The target was a bacterial FkbM family methyltransferase.

Target sequence: MQKIKYSLFNFYRLLFSRPSFYSLNRFLYRCSLSGMGVMNFESDAISGESDFLNKVLKGQRGVVVDVGANVGRYSAQVLDISDGIEVYAFEPHPINFKELCEAVKSERFHPYNCAVGESDGELQLFDYDSAKGSSHASLYKDVIEGIHGHSAVSLSVQVYSLGEFLSSAGIDRVQLLKIDTEGNELSVLKGVESYIASKKIDVIHFEFNEMNVSSRVFFRDFWKMLQGYDVYRLLPRGMVKIDSYNPLYCEIFAYQNIVAFAQR

Starting nanobody, numbered sequentially rather than by an antibody scheme: EVQLVESGGGVVQPGGSLRLSCAASGFTFSRYIMYWYRQAAGIERELIASIEPVGPAYYVDSVKGRFTISRDNSENTMYLQMNSLRAEDTGLYYCAARRPGRVYEENYYWGQGTLVTVSS

Backbone model:
Amino acid sequence: MQKIKYSLFNFYRLLFSRPSFYSLNRFLYRCSLSGMGVMNFESDAISGESDFLNKVLKGQRGVVVDVGANVGRYSAQVLDISDGIEVYAFEPHPINFKELCEAVKSERFHPYNCAVGESDGELQLFDYDSAKGSSHASLYKDVIEGIHGHSAVSLSVQVYSLGEFLSSAGIDRVQLLKIDTEGNELSVLKGVESYIASKKIDVIHFEFNEMNVSSRVFFRDFWKMLQGYDVYRLLPRGMVKIDSYNPLYCEIFAYQNIVAFAQR
Amino acid sequence: EVQLVESGGGVVQPGGSLRLSCAASGFTFSRYIMYWYRQAAGIERELIASIEPVGPAYYVDSVKGRFTISRDNSENTMYLQMNSLRAEDTGLYYCAARRPGRVYEENYYWGQGTLVTVSS
Repeated sequence: MQKIKYSLFNFYRLLFSRPSFYSLNRFLYRCSLSGMGVMNFESDAISGESDFLNKVLKGQRGVVVDVGANVGRYSAQVLDISDGIEVYAFEPHPINFKELCEAVKSERFHPYNCAVGESDGELQLFDYDSAKGSSHASLYKDVIEGIHGHSAVSLSVQVYSLGEFLSSAGIDRVQLLKIDTEGNELSVLKGVESYIASKKIDVIHFEFNEMNVSSRVFFRDFWKMLQGYDVYRLLPRGMVKIDSYNPLYCEIFAYQNIVAFAQR
Repeated sequence: EVQLVESGGGVVQPGGSLRLSCAASGFTFSRYIMYWYRQAAGIERELIASIEPVGPAYYVDSVKGRFTISRDNSENTMYLQMNSLRAEDTGLYYCAARRPGRVYEENYYWGQGTLVTVSS
């Protein structure tokens, strides 16, 4: 098996490892990424998020936490799937937060206008140089300017540790923690590390993407923190288990949904 | 034994004010979401305000700006300050408590209610 693979790689190299085939090789790389669950962002069905949410939440009861709730699409989906679930949502941008509160009307919805991070404090939130909020506002100026290619402006936001919030709020168990903070995902997990270590969070869903270049966070950092969890990447239909850390297949700085299930 | 005891109800003229209290015992008050519901005659009881263990209070539109919910975790007591009272605010006011994640009403603790009458 291993020798056959190397022979195929050598054969491919002889034929196609040339400058004139570079565009073809990039196209095949992009096809492989889509097959692996990477850059499947066109819809919740294509990303696999809708199937995932239904499978883990239907008929369930408890608390879901939505960090980086934006304008409430994910929170609204969660609330629609089960009437026994309530959502605690965190969105730091005041314009997005206003839209969130207008879009999601439920007694089971608890919105908070703050950022979530490793410890309590204040941080600068960077956004596009415009009068409107954006879905790409970030705690990292480099995400706005370096990845998205736009001028950034800043606003000061409150930051809370999720672990301290959950403890103070009397929330002893979380069915699903969703994190989409445009590069701040590891800091969110660090702020709730005690819940992760004691497996008080059943399922963690986070994005890994190009913003992690700006935040200087590797997939390996999540892998180390999620010891005790089974880690998967979402596909349009189902998910693939990541059995071991491998930089070639894990350090892909492009949109992907990672889900982690507490081992029992 | 869990108890929620409301007090402070009474008769008041339109435009007046009342302060309701809900004294709690038998559970860890600081970990519970606290609610005020009201029930007018012949109508199902309705949520009017809530307060989280941590974070903001929430109000239905009909009382927003007129009613203020608060809690004192050291005294195990929740309050409802009702200002600019109207005839439609007349009803039996209940306090309720639940844990986060236990959303169904069968999981709530309920008080007996305190009557508020707004009439000239």

Every gain, loss or unchanged result described here, like every structure, was computed rather than measured.

## Trial 1: R31V and R99Y

Two binder arginines were replaced together, both of which formed salt bridges with target D172. R31, in CDR1, also lay against target G170, while R99, in CDR3, hydrogen-bonded to that glycine's backbone.

The pair was predicted to impair binding severely, and the starting design remained the baseline. The variant could not be placed reliably on the target. Removing both positive charges beside D172 may have been responsible, though the shape of either new side chain could also have mattered.

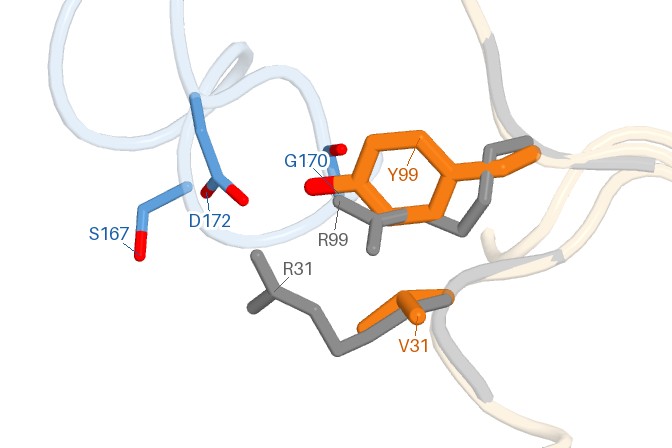
R31V and R99Y overlaid on the baseline pose near target S167, G170 and D172, with old side chains gray, new ones orange and target residues blue. Dashes in these pictures mark polar contacts in a single prediction; some don't hold up in repeat predictions, and the text doesn't count them.

## Trial 2: Y104G

In CDR3, Y104 rested against target R61, D83 and G84, hydrogen-bonding to D83 and the G84 backbone. This mutation removed its whole side chain.

Predicted binding was essentially unchanged, and the baseline kept its tyrosine. Glycine made no lasting contact, but the backbone of neighboring binder V103 gained a hydrogen bond to target R61. Either that compensated, or the tyrosine had contributed less than its contacts suggested.

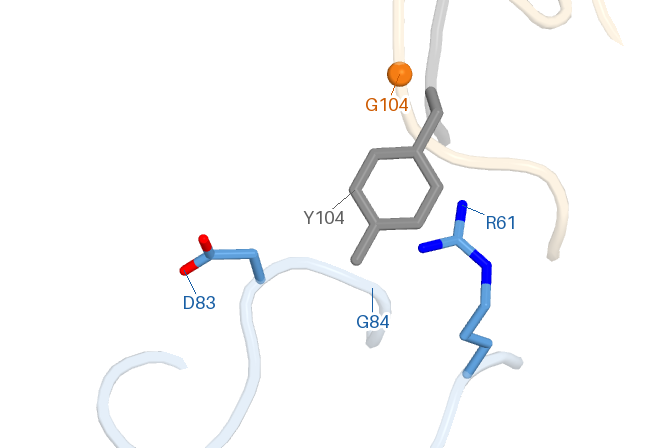
Y104G beside target R61, D83 and G84.

## Trial 3: P53V and Y58L

Both mutations fell in CDR2, where P53 sat against target A169 and Y58 only grazed target P111.

This variant came out far behind in the prediction and was dropped. With no dependable model of the complex, its new contacts could not be read. Proline restricts the backbone, so valine may have loosened the loop, but the effect could not be separated from that of Y58L.

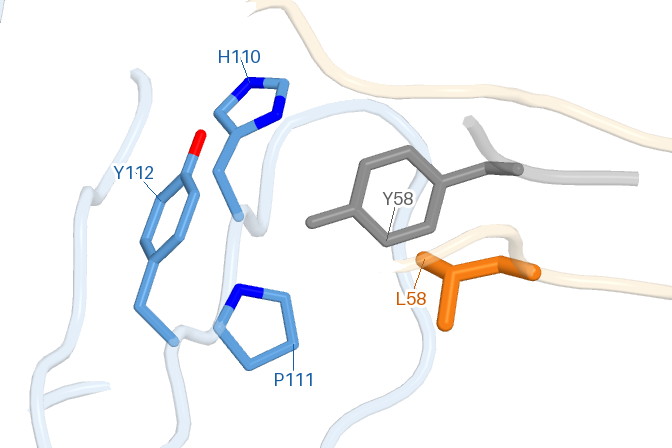
Y58L with target H110, P111 and Y112.

## Trial 4: I33Q and Y58R

Binder I33, in CDR1, lightly brushed target Y88 and H110. It became a polar glutamine, while Y58, at the fringe of target P111, became arginine.

Together they were predicted to impair binding greatly, leaving the baseline as it was. No convincing bound arrangement emerged, and the faint original contacts did not explain so large a loss. One or both residues may have supported the nanobody's own loops.

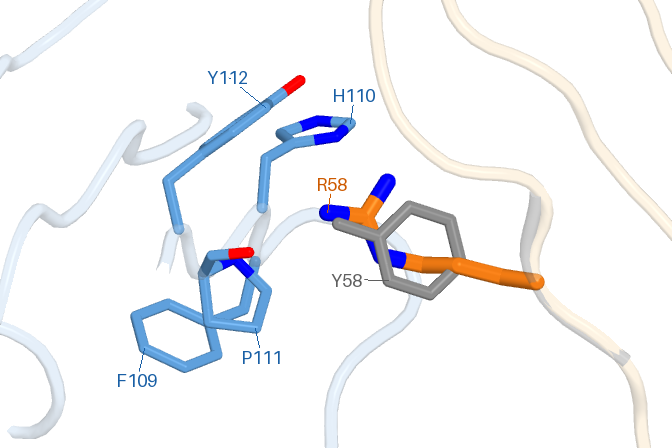
Y58R superimposed on the baseline pose, near target F109, H110, P111 and Y112.

## Trial 5: R31Y

Here binder R31 alone was changed, exchanging the arginine that touched target G170 and paired with D172 for a neutral aromatic residue.

The prediction put the mutant far behind, and it was not kept. Y31 still met G170, but its position no longer supplied a salt bridge. Binder R99 also lost its bridge to D172, and the backbone of binder V54 lost its hydrogen bond to target Y112. Such scattered losses suggested that the bulky ring had shifted how the nanobody sat.

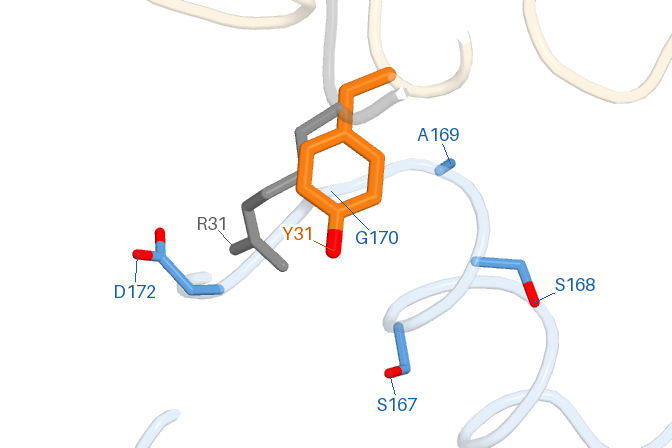
R31Y beside target S167, S168, A169, G170 and D172.

## Trial 6: E52T and R99S

Two long, charged side chains gave way to short hydroxyl-bearing ones. E52, in CDR2, had hydrogen-bonded to target H110, and R99 to the backbone of target G170.

Binding was predicted to be badly impaired, so neither mutation was retained. The model offered no trustworthy placement. Threonine and serine may have been unable to reach the old partners, although either change could have caused most of the damage.

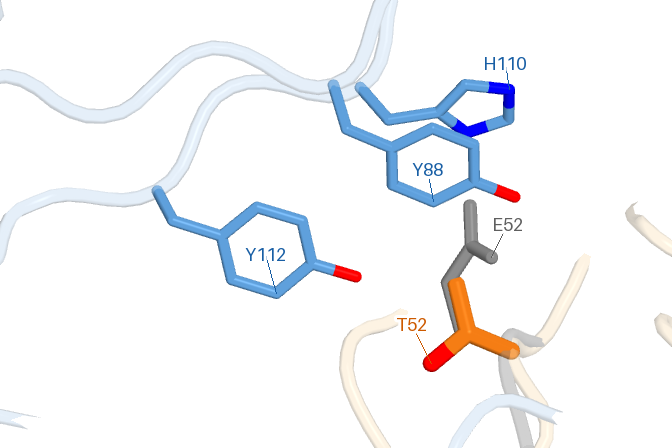
E52T laid over the baseline pose, with target Y88, H110 and Y112.

## Trial 7: G101Q

G101, in CDR3, used its backbone to hydrogen-bond to target E86. Glutamine added a side chain where there had been none.

The variant fell far behind the baseline in the prediction and was set aside. Its position on the target was uncertain. Glycine permits close approach and unusual backbone angles, and this turn probably needed at least one of those properties.

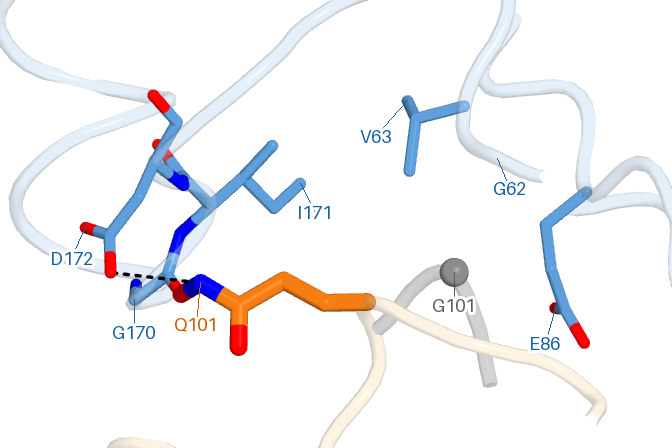
G101Q among target G62, V63, E86, G170, I171 and D172.

## Trial 8: V54I and P56Y

In CDR2, V54 nestled against target F165, S168 and A169 and made a backbone hydrogen bond to target Y112, on which P56 also leaned. Both binder residues were enlarged.

The combination was predicted to improve binding and became the baseline. I54 kept valine's packing partners and now packed against Y112 in place of the backbone bond. Y56 also lay against Y112, and binder E52 gained a hydrogen bond to it. Fuller coverage of this largely nonpolar patch was a likely reason, though neither mutation could be credited separately.

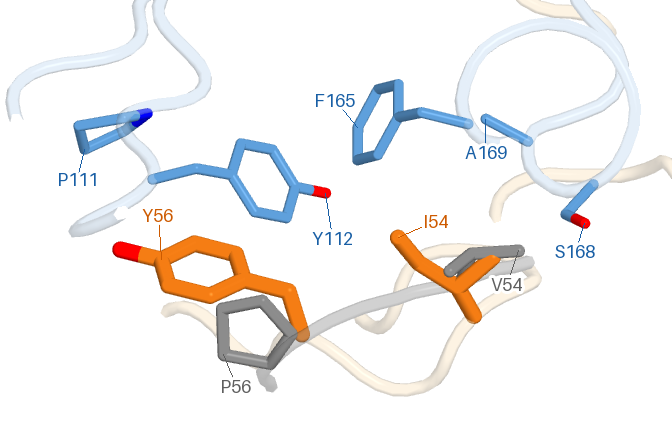
V54I and P56Y with target P111, Y112, F165, S168 and A169.

## Trial 9: V103F

V103, in CDR3, fitted against target G84, E86 and R108. Phenylalanine kept the position hydrophobic while adding considerable bulk.

This mutation was predicted to impair binding sharply and was discarded. No reliable complex was obtained, but a reasonable inference was that the ring could not fit the space valine had occupied.

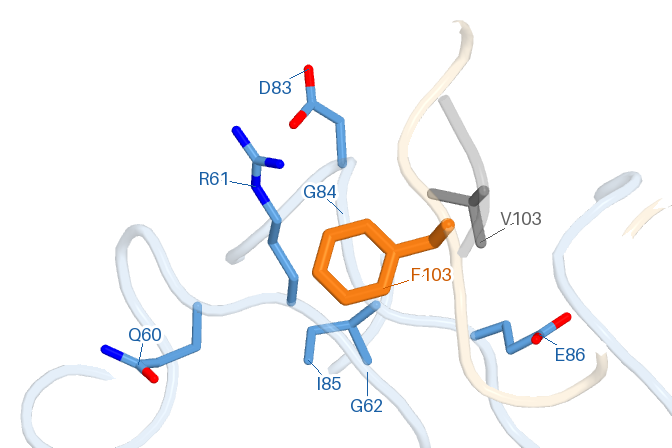
V103F placed on the baseline pose, near target R61, D83, G84, I85 and E86.

## Trial 10: R31I and Y104G

Isoleucine replaced binder R31, the partner of target G170 and D172. Alongside it, Y104G again removed the ring that met target R61, D83 and G84.

The double mutant came out ahead in the prediction, and both changes entered the baseline. I31 contacted target A169 and G170, while G104 had no stable partner. Binder Y58 gained packing with target H110 and P111 and a hydrogen bond to the P111 backbone. The salt bridges from positions 31 and 99 to D172 disappeared, as did the contact of binder P100 with G170.

Those bridges were evidently dispensable here. Isoleucine may have suited the small residues at this end of the target helix better than tyrosine had. Since Y104G had been neutral on the earlier baseline, R31I was the likelier contributor, but it was not tested alone.

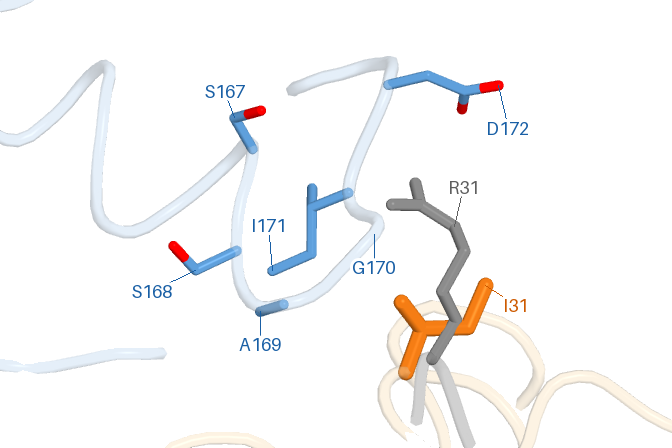
R31I alongside the target stretch from S167 to D172.

## Trial 11: E52D

Binder E52 now hydrogen-bonded to target H110 and Y112 and rested against H110. Aspartate preserved the charge on a side chain one carbon shorter.

The shortening was predicted to improve binding, making this the new baseline. D52 kept the same interactions, and the differences appeared around it. Binder Y35 gained a hydrogen bond to target E107, I54 settled against A169, and Y56 reached H110, while Y58 left H110 and P111. The shorter acid perhaps allowed this face of the nanobody to seat more favorably.

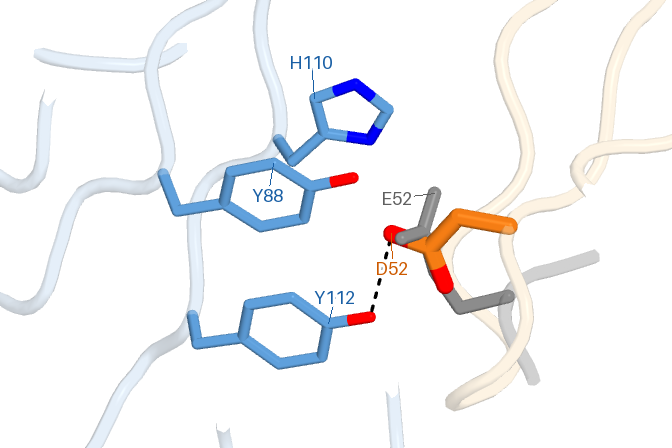
E52D with target Y88, H110 and Y112.

## Trial 12: P100K and G101R

Adjacent CDR3 residues were given long, positive side chains. P100 had lain against target I171, and the G101 backbone had bonded to target E86.

In the prediction this pair came out far behind, and the baseline stood. The variant had no well-defined binding mode. As with G101Q, crowding or a distorted turn seemed plausible despite the acidic E86 nearby, and losing proline may have added to the cost.

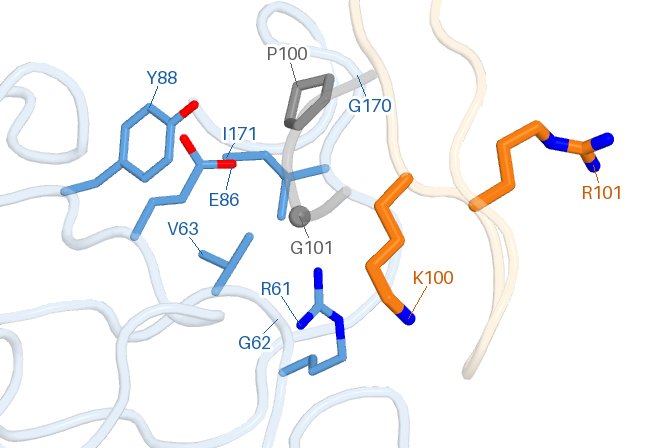
P100K and G101R overlaid on the baseline pose, near target R61, V63, E86, Y88 and I171.

## Trial 13: Y35F and Y58L

Y35F removed the hydroxyl from the CDR1 tyrosine that hydrogen-bonded to target E107. Y58L replaced the CDR2 ring that by now lay against target S106 and E107.

These mutations were predicted to impair binding heavily and were not carried forward. F35 made no persistent contact, and L58 touched only E107. Backbone hydrogen bonds from binder Y56 to target Y112 and from binder V103 to target R61 also vanished, suggesting a disturbance across the interface. Y58L had now appeared in two large predicted losses, but never by itself.

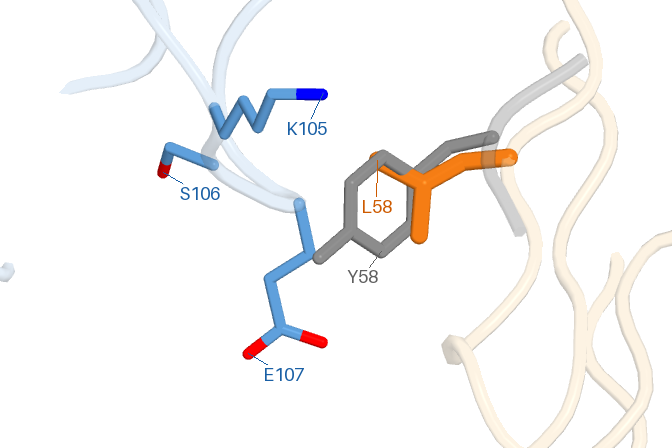
Y58L near target K105, S106 and E107.

## Trial 14: Y35N

Binder Y35, the hydrogen-bond partner of target E107, was changed on its own to the smaller, polar asparagine.

The result was about level in the prediction, so the baseline retained tyrosine. N35 did not consistently reach the target, binder I31 lost contact with target A169, and binder V103 with target E86. The E107 bond therefore seemed unnecessary, and its loss alone was unlikely to explain the preceding trial.

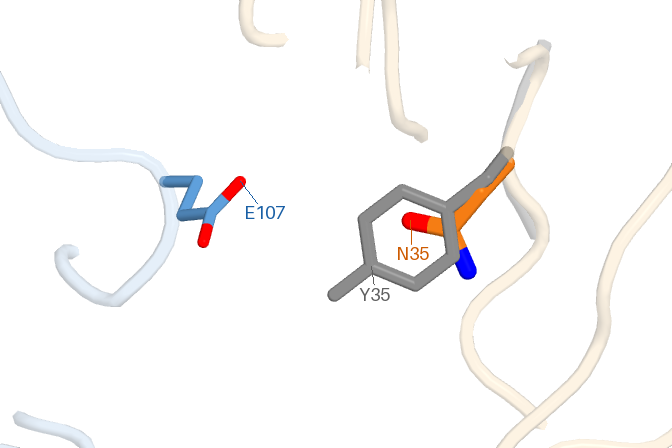
Y35N and target E107.

## Trial 15: P100A and E106A

Alanine replaced two CDR3 residues: P100, which touched target I171, and E106, which formed a salt bridge with target R61.

Predicted binding hardly moved, and the baseline was unchanged. A100 still met I171, whereas A106 had no regular partner. A close approach between the like charges of binder K64 and target K105 also disappeared, possibly offsetting the lost bridge. Proline itself appeared unnecessary at position 100.

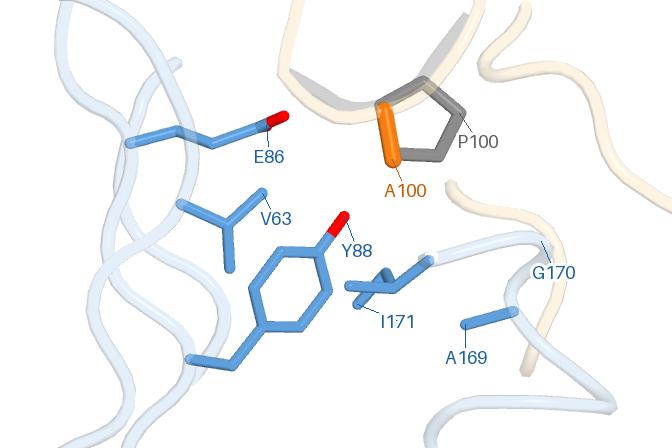
P100A among target V63, E86, Y88, A169, G170 and I171.

## The overall best design

The best design came from trial 11 and carried R31I, E52D, V54I, P56Y and Y104G. It came out far ahead of the start in the prediction, with a confidently modelled interface.

Final sequence: EVQLVESGGGVVQPGGSLRLSCAASGFTFSIYIMYWYRQAAGIERELIASIDPIGYAYYVDSVKGRFTISRDNSENTMYLQMNSLRAEDTGLYYCAARRPGRVGEENYYWGQGTLVTVSS

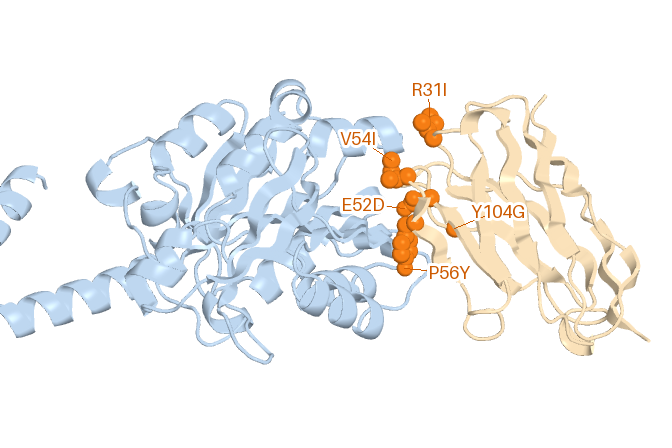
The whole final complex, with the target pale blue, the binder pale orange and side chains that differ from the start as orange spheres.

## What this target wanted from a binder

In CDR2, the predictions favored a short acid at 52 bonding to target H110 and Y112. They also favored isoleucine at 54 together with tyrosine at 56, covering target Y112 and the helix face of F165, S168 and A169. In CDR1, isoleucine at 31 against target A169 and G170 was favored in combination, whereas tyrosine there was strongly disfavored.

In CDR3, the predictions favored compact residues near target E86: glycine at 101 and valine at 103, with added bulk to be avoided at both. Binder R98 paired with E86 but was never varied. P53, I33, Y58 and R99 were prudent to keep, although they were changed only in pairs. The predictions tolerated asparagine at 35, glycine at 104, and alanines at 100 and 106 together, so a visible hydrogen bond or salt bridge did not by itself mark a side chain as necessary.